Engineer: The site on the target, SaV-like, is a helical surface where leucines, isoleucines and aromatic rings lie among charged side chains. How does a binder cover the greasy parts while accommodating their polar neighbours?

The target sequence is: MKNEIQIDHPEHYQSDGIEVIDIIDNFNLNFNLGNSIKYILRADKKGNRKQDLQKALWYLNHELLKYNG

The starting design, a 94-residue minibinder, is: SAELQRMREFALVYVLTVLYKGIGNKGAFEEAIKNVKNKKAKDFLKKLYNIVYPDGAKRPSVSADDIIDLLKALLSDPKLVKNFYEEGKEYFSN

Modelled complex:
């Protein structure tokens, strides 16, 4: 089993966190892209959707700055 | 290869930007799909759209497992990555 952790309560977030880590590791995603995915996928699961989407946008924009060189 | 990795990262920026804007605005997602010229890239975005708005639902649904699976499929497909890389250059060149 990949990245399985002890599980004694709501798998919803732990499962999502494990899957995000897996894609980051498997494809060597950088910090900005990993965080962008994390916050987009969190946005629907907690009551602070706007804040999570704003965080995702910040990391996307920061990554985009690398392409303006 | 370093070149493939750079294309993966840019392609992913493009797809995530569409997803981010689309979660807050169904019409923006539909418009992004209409503006994609490459058939395989368009079909990929349609799959993503159907995860977020199943059967045309008004409220977005963010199924992490489904979205992650689709992102894995993108990142494992060099031709699809290249298609999004090329489309993304146009999309971001304002």
């Amino acid at each position: 089993m990949k990245n399985e952790i002890q599980i004694d309560h709501p798998e919803h977030y732990q499962s999502d966190g494990i899957e995000v880590i897996d894609i980051i590791d498997n494809f060597n995603l950088n910090f900005n892209l990993g965080n962008s995915i994390k916050y987009i996928l969190r946005a629907d699961k907690k009551g602070n959707r706007k804040q999570d989407l704003q965080k995702a946008l910040w990391y996307l924009n920061h990554e985009l700055l690398k392409y303006n060189g | 290869s370093a070149e493939l990795q750079r294309m993966r990262e840019f392609a992913l920026v493009y797809v995530l930007t569409v997803l981010y804007k689309g979660i807050g605005n169904k019409g923006a997602f539909e418009e992004a799909i209409k503006n994609v010229k490459n058939k395989k890239a368009k079909d990929f975005l349609k799959k993503l759209y159907n995860i977020v708005y199943p059967d045309g639902a008004k409220r977005p649904s963010v199924s992490a497992d489904d979205i992650i699976d689709l992102l894995k499929a993108l990142l494992s497909d060099p031709k699809l990555v290249k298609n999004f890389y090329e489309e993304g250059k146009e999309y971001f060149s304002n």

Analyst: It approaches mainly with helices 1 and 4, plus a loop and part of helix 5. Every structure and outcome here is a computed prediction, not a laboratory measurement.

Engineer: What does Val62→Tyr do in the binder's loop?

Analyst: It is predicted to bind better and becomes the best design so far. Valine rests against target Leu41 and Asp44, hydrogen bonding to the latter through its backbone. Tyrosine gives up the Leu41 contact but bonds to Asp44 through its side chain, which plausibly suits this polar edge. Binder Tyr20 also gains contact with target Ile40.

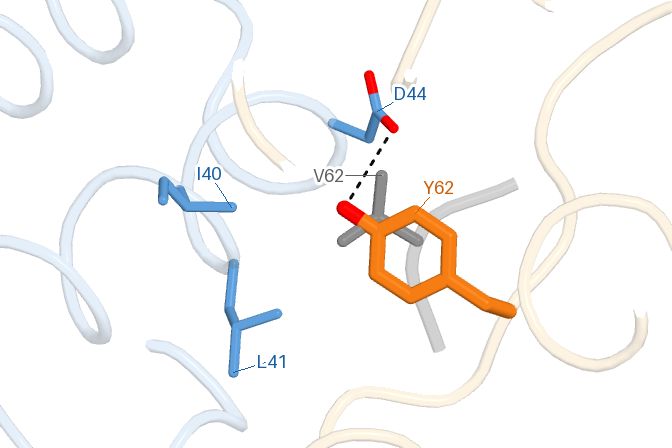
Val62→Tyr beside target Ile40, Leu41 and Asp44, with the old side chain gray, the new one orange and target residues blue. Here and below, any dashes link polar atoms that lie close in one sampled model; the text counts only contacts that most of the models share.

Engineer: With Tyr62 kept, what about Leu75→Phe in helix 4?

Analyst: Predicted affinity falls, so leucine stays. In this comparison leucine touches target Ile23 and Phe27, whereas phenylalanine meets Phe27 and Leu29. Binder Tyr20 also loses target Leu60, though other contacts form. Both side chains are hydrophobic, so shape is the likelier problem.

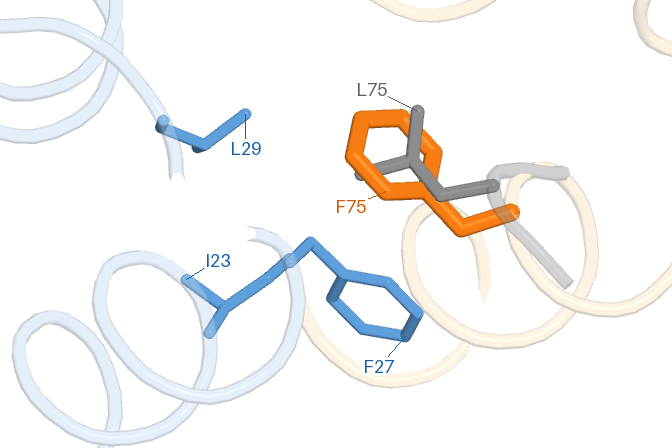
Leu75→Phe with target Ile23, Phe27 and Leu29.

Engineer: And Val13→Thr in helix 1?

Analyst: That is predicted to be strongly advantageous and is carried forward. Both residues lie against target Glu63 and Leu64, and binder Tyr20 gains contact with target Ala56. Threonine keeps valine's branched shape while placing a hydroxyl near an acid, but no new hydrogen bond appears. The contacts don't explain so large a gain.

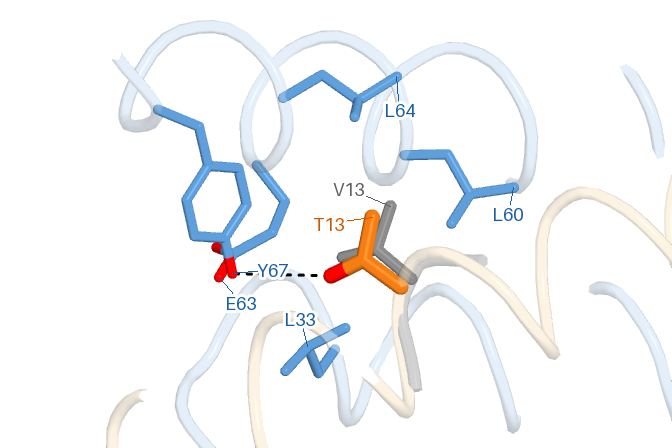
Val13→Thr among target Leu33, Leu60, Glu63, Leu64 and Tyr67.

Engineer: How does Phe92→Asp, in helix 5, fare?

Analyst: It gives a far poorer predicted binder and is dropped. Phenylalanine covers target Leu64, while aspartate only grazes target Asn68. A short, charged side chain probably leaves that leucine more exposed to water.

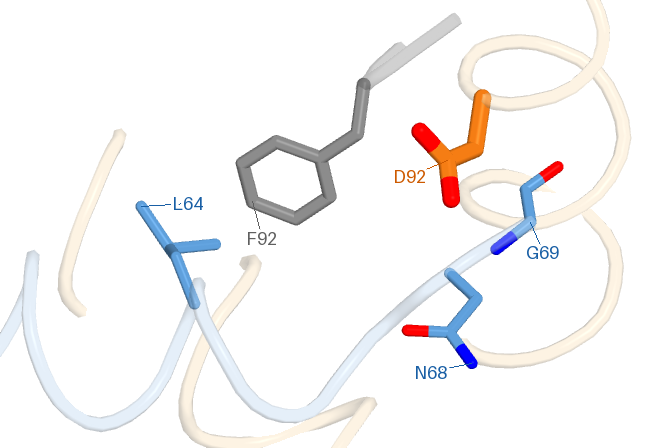
Phe92→Asp near target Leu64, Asn68 and Gly69.

Engineer: What happens with Tyr62→Thr + Ser76→Asp, in the loop and helix 4?

Analyst: Predicted affinity falls sharply, and neither is kept. In the best design so far, Tyr62 hydrogen bonds to target Asp44 and the backbone of Ile40, and its own backbone bonds to target Lys45. Threonine retains only the Asp44 interactions. Meanwhile Asp76 presses a charge against target Phe27, which serine only skims. Either edit could be responsible.

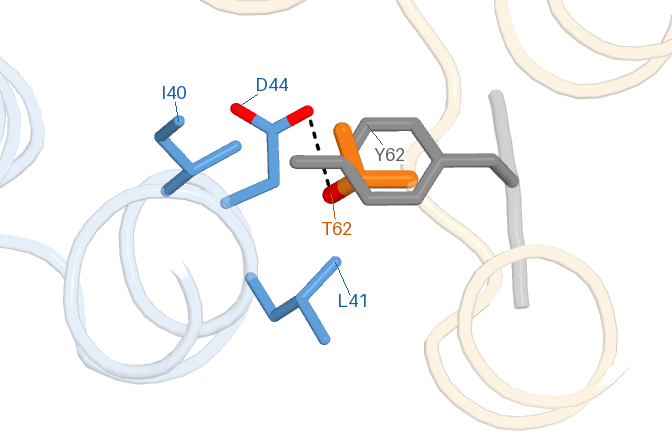
Tyr62→Thr with target Ile40, Leu41 and Asp44.

Engineer: And Tyr20→Phe + Ile23→Ala, both in the binder's helix 1?

Analyst: The pair is predicted to be very damaging and is set aside. Phenylalanine keeps tyrosine's contacts with target Leu53, Leu57 and Leu60 but loses Ile40 and Ala56. Binder Ile23 has only glancing contacts, and alanine there makes a backbone hydrogen bond to target Arg49. Elsewhere, binder Arg8 leaves target Phe27, and binder Tyr62 loses its bond to target Asp44. These scattered losses may outweigh the new bond, but can't be assigned to one edit.

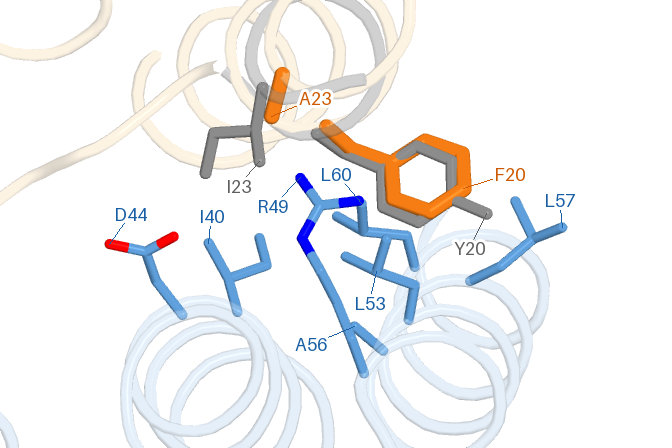
Tyr20→Phe + Ile23→Ala facing target Ile40, Arg49, Leu53, Ala56, Leu57 and Leu60.

Engineer: What does Ile67→Phe do in helix 4?

Analyst: The variant is predicted to bind much worse, so isoleucine remains. Either residue touches target Leu41. With the ring, however, binder Leu16 and Tyr20 both lose target Ile40, and Tyr20 loses target Ala56. Despite gains elsewhere, the added bulk seems to disturb how helix 1 sits.

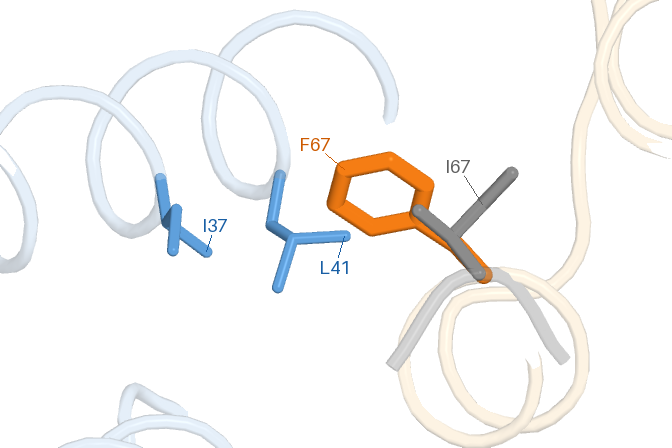
Ile67→Phe next to target Ile37 and Leu41.

Engineer: Back in helix 1, what about Thr13→Lys?

Analyst: Predicted affinity falls steeply, and threonine stays. Threonine fits against target Glu63 and Leu64, but the lysine variant can't be placed reliably on the target. One might expect lysine to pair with the glutamate, yet there are no trustworthy contacts to support that or to explain the loss.

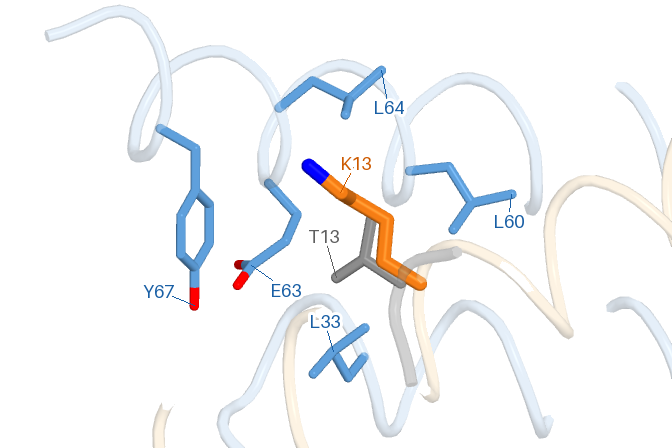
Thr13→Lys with target Leu33, Leu60, Glu63, Leu64 and Tyr67.

Engineer: How about Phe10→Met + Leu16→Ala in the same helix?

Analyst: This is a much poorer predicted binder, and both edits are discarded. Methionine preserves phenylalanine's contact and backbone hydrogen bond with target Tyr67. Alanine hardly reaches target Ile37 and Ile40, which leucine covers, and binder Leu19 loses Ile40 too. An underfilled hydrophobic patch is a reasonable inference, although the step doesn't isolate position 16.

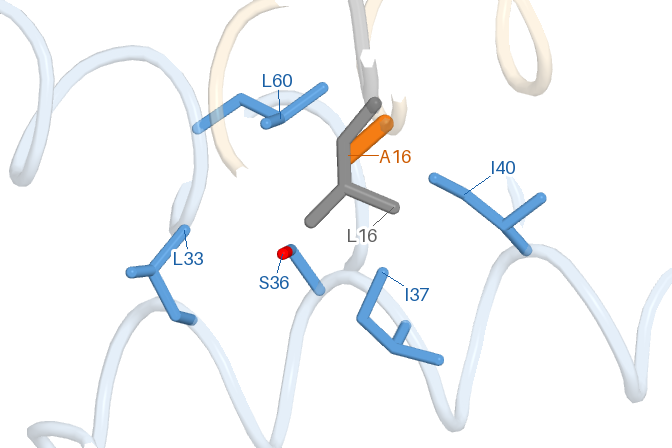
Leu16→Ala opposite target Leu33, Ser36, Ile37, Ile40 and Leu60.

Engineer: What comes of Tyr62→His + Lys72→Ile, in the loop and helix 4?

Analyst: Together they are predicted to be severely damaging, so neither is adopted. Before the edits, Tyr62 hydrogen bonds around target Asp44, and Lys72 lies across target Ile23 and Phe27. Lysine can do that because its charge sits at the end of a hydrocarbon stem. The variant has no dependable modelled arrangement, so the cause remains open.

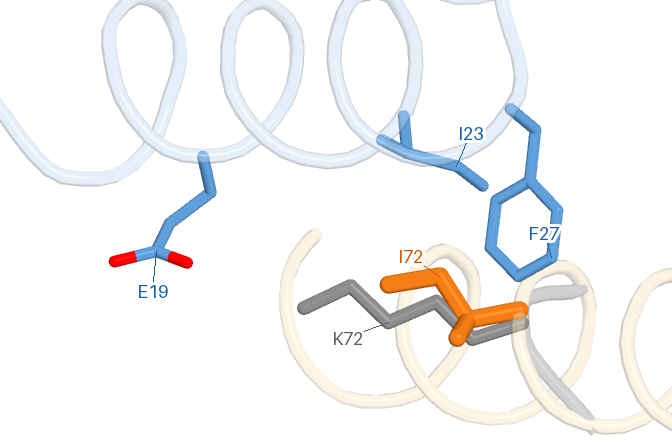
Lys72→Ile, with the variant laid onto the earlier design's pose, near target Glu19, Ile23 and Phe27.

Engineer: And Tyr20→Ala + Gly24→Glu in helix 1?

Analyst: Predicted affinity rises, making this the best design so far. Alanine keeps target Ile40 and Leu57 while giving up Leu53, Ala56 and Leu60. Where glycine merely brushes target Arg49, glutamate lies along target Leu53 and hydrogen bonds to Gln54. Binder Lys21 and Ile23 pick up target Leu57 and Leu53 respectively, though binder Tyr62 loses its side-chain bond to target Asp44. Neighbours appear to share out the surface the ring had covered, and the credit belongs to the pair.

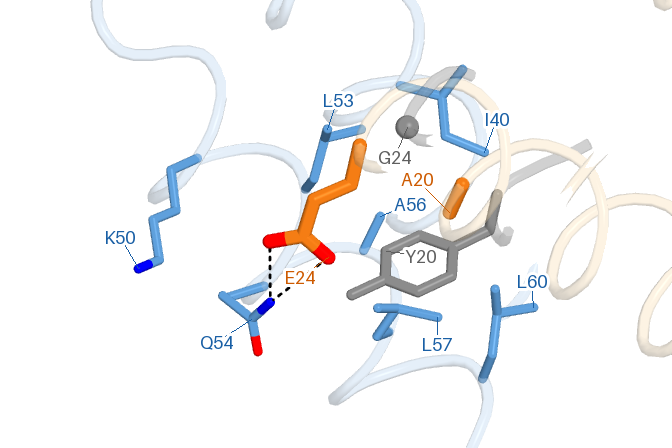
Tyr20→Ala + Gly24→Glu with target Ile40, Leu53, Gln54, Ala56, Leu57 and Leu60.

Engineer: Building on that pair, what does Glu24→Leu do?

Analyst: It is predicted to be tolerated, with no clear gain, so glutamate stays. Leucine keeps target Leu53 and trades the Gln54 hydrogen bond for contact with target Lys50. The extra packing may offset the lost bond.

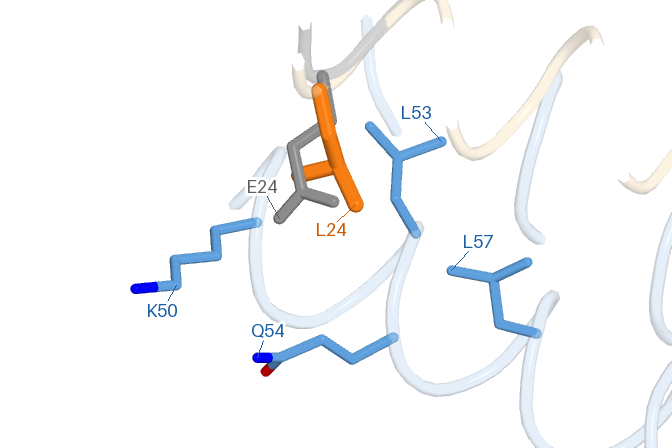
Glu24→Leu beside target Lys50, Leu53, Gln54 and Leu57.

Engineer: What about Ala20→Tyr + Ser76→Leu, in helices 1 and 4?

Analyst: That design is predicted to bind worse and isn't kept. Tyrosine touches target Leu53 and Leu57 in place of alanine's Ile40 and Leu57, and binder Lys21 loses its contact there. Leucine meets target Phe27 more fully than serine does. The restored ring may compete with its neighbours, but position 76 could also carry the cost.

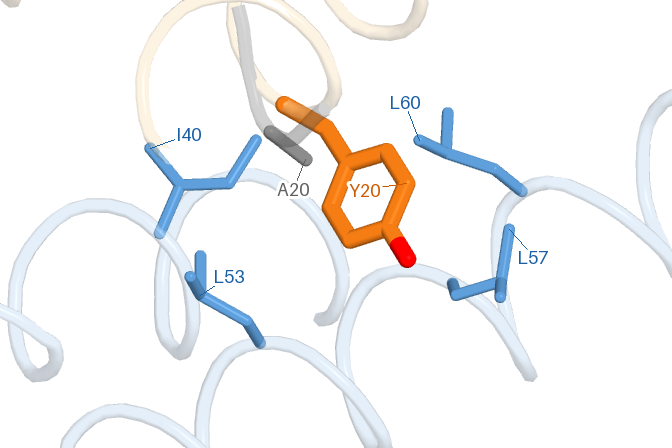
Ala20→Tyr among target Ile40, Leu53, Leu57 and Leu60.

Engineer: And Ile23→Val in the binder's helix 1?

Analyst: Predicted affinity is essentially unchanged, and isoleucine is retained. Both branched side chains reach target Leu53, so isoleucine's extra carbon seems to add little.

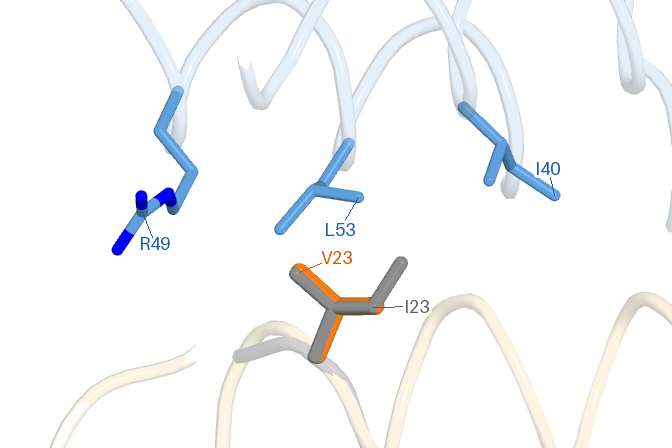
Binder Ile23→Val near target Ile40, Arg49 and Leu53.

Engineer: How does Leu75→Tyr fare in helix 4?

Analyst: It is predicted to be damaging, so leucine stays. Leucine spans target Ile23, Phe27 and Leu29, while tyrosine misses Ile23. Binder Lys72 loses that same residue, and binder Arg8 loses target Phe27. Phenylalanine here also misses target Ile23, suggesting that this patch suits a branched aliphatic side chain better than a flat ring.

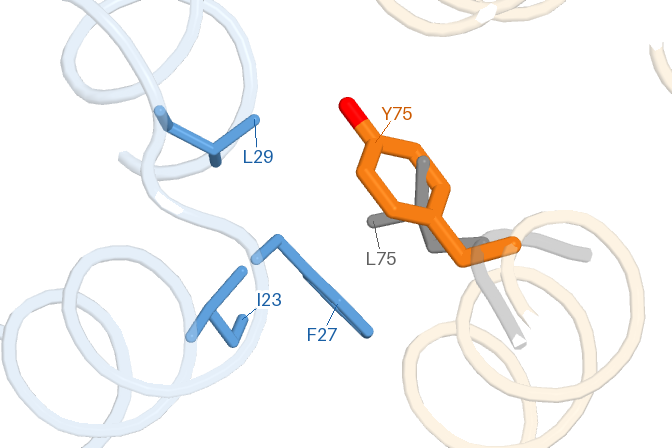
Leu75→Tyr against target Ile23, Phe27 and Leu29.

Engineer: What happens with Leu16→Tyr + Glu24→Ile in helix 1?

Analyst: The result is a far poorer predicted binder, and both are dropped. Tyrosine keeps leucine's contacts with target Ile37, Ile40 and Leu60, adding hydrogen bonds to target Ser36 and the Ala56 backbone. But the binder shifts: its residue 24 moves from target Leu53 and Gln54 to Leu33 and Tyr67, and its Lys72 leaves target Ile23 and Phe27. The new bonds apparently don't repay that rearrangement, which either edit might drive.

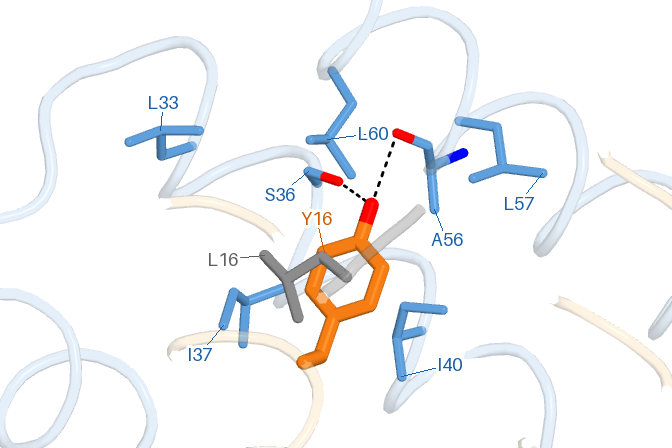
Leu16→Tyr surrounded by target Ser36, Ile37, Ile40, Ala56 and Leu60.

Engineer: What does the reversal Thr13→Val do now?

Analyst: It is predicted to bind about equally well, so threonine stays. Both touch target Glu63 and Leu64, as before. Threonine's large earlier advantage doesn't recur with Ala20 and Glu24 in the binder, so it may depend on context and can't be read as a general need for a hydroxyl.

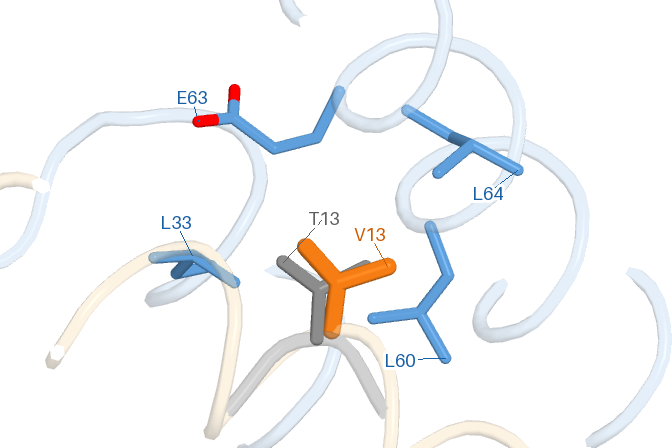
Thr13→Val with target Leu33, Leu60, Glu63 and Leu64.

Engineer: And Thr13→Met at the same position?

Analyst: Predicted affinity holds roughly level, and the edit isn't carried forward. Methionine keeps target Glu63 and Leu64 and extends to Tyr67, while binder Arg8 loses target Phe27. Since this long side chain fits, lysine's trouble may lie in its charge more than its length.

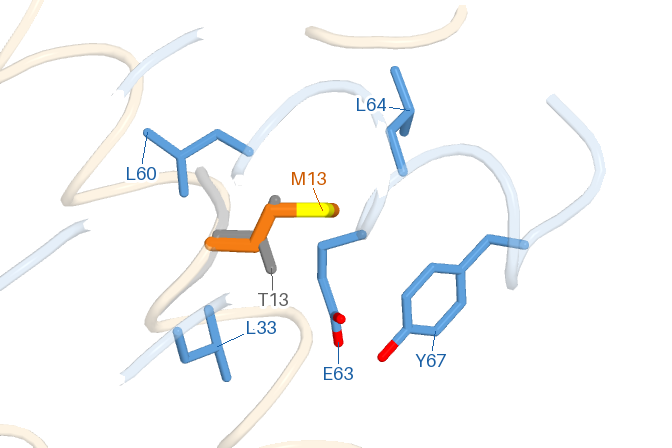
Thr13→Met beside target Leu33, Leu60, Glu63, Leu64 and Tyr67.

Engineer: What about Asp65→His in helix 4?

Analyst: The edit is predicted to be tolerated without real benefit, so aspartate remains. Aspartate has no consistent partner here, whereas histidine touches and hydrogen bonds to target Glu19, and binder Ala64 gains target Asp16. A bond at the rim may do little more than replace one with water.

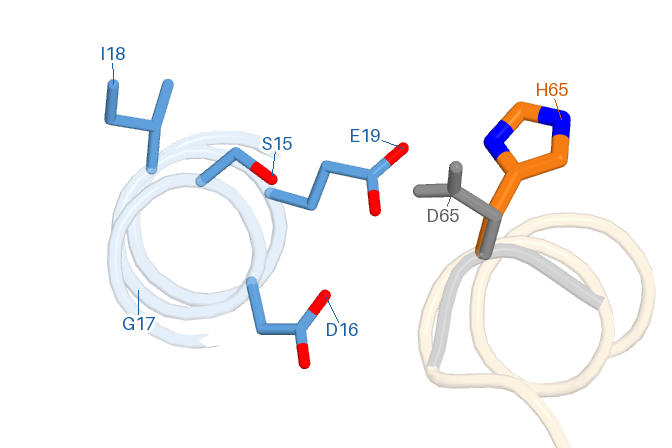
Asp65→His near the target stretch from Ser15 to Glu19.

Engineer: Which design comes out on top?

Analyst: The one carrying Val13→Thr + Tyr20→Ala + Gly24→Glu + Val62→Tyr. It is predicted to bind far better than the start, and its interface is modelled with confidence.

Its sequence is: SAELQRMREFALTYVLTVLAKGIENKGAFEEAIKNVKNKKAKDFLKKLYNIVYPDGAKRPSYSADDIIDLLKALLSDPKLVKNFYEEGKEYFSN

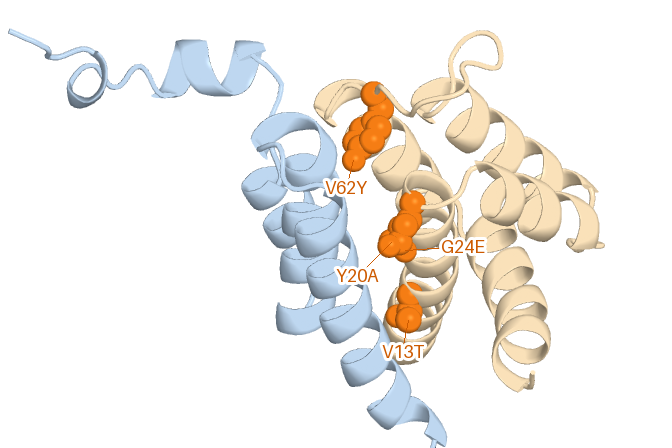
The whole final complex, with the target pale blue, the binder pale orange and side chains that differ from the start as orange spheres.

Engineer: So what does this target want from a binder?

Analyst: The predictions favor a closely fitted hydrophobic centre. That means binder Leu16 against target Ile37, Ile40 and Leu60, binder Ile67 against target Leu41, and binder Leu75 across target Ile23, Phe27 and Leu29. Binder Phe92 supplies a broad nonpolar cover for target Leu64.

At the edges, they favor side chains that combine packing with polar bonds: binder Tyr62 beside target Ile40 and Asp44, and binder Glu24 beside target Leu53 and Gln54, paired with a small alanine at binder position 20. Binder Lys72 fits that pattern with its salt bridge to target Asp22, though it is never edited alone. In this setting, binder position 13 accepts threonine, valine or methionine, 23 accepts isoleucine or valine, 24 glutamate or leucine, and 65 aspartate or histidine.

They disfavor aromatic rings at binder positions 67 and 75, lysine at 13 and aspartate at 92. Shrinking or enlarging Leu16, or replacing Tyr62 with threonine or histidine, also looks risky, on evidence from paired edits only. Above all, they favor keeping helices 1 and 4 seated together over adding a local contact at their expense.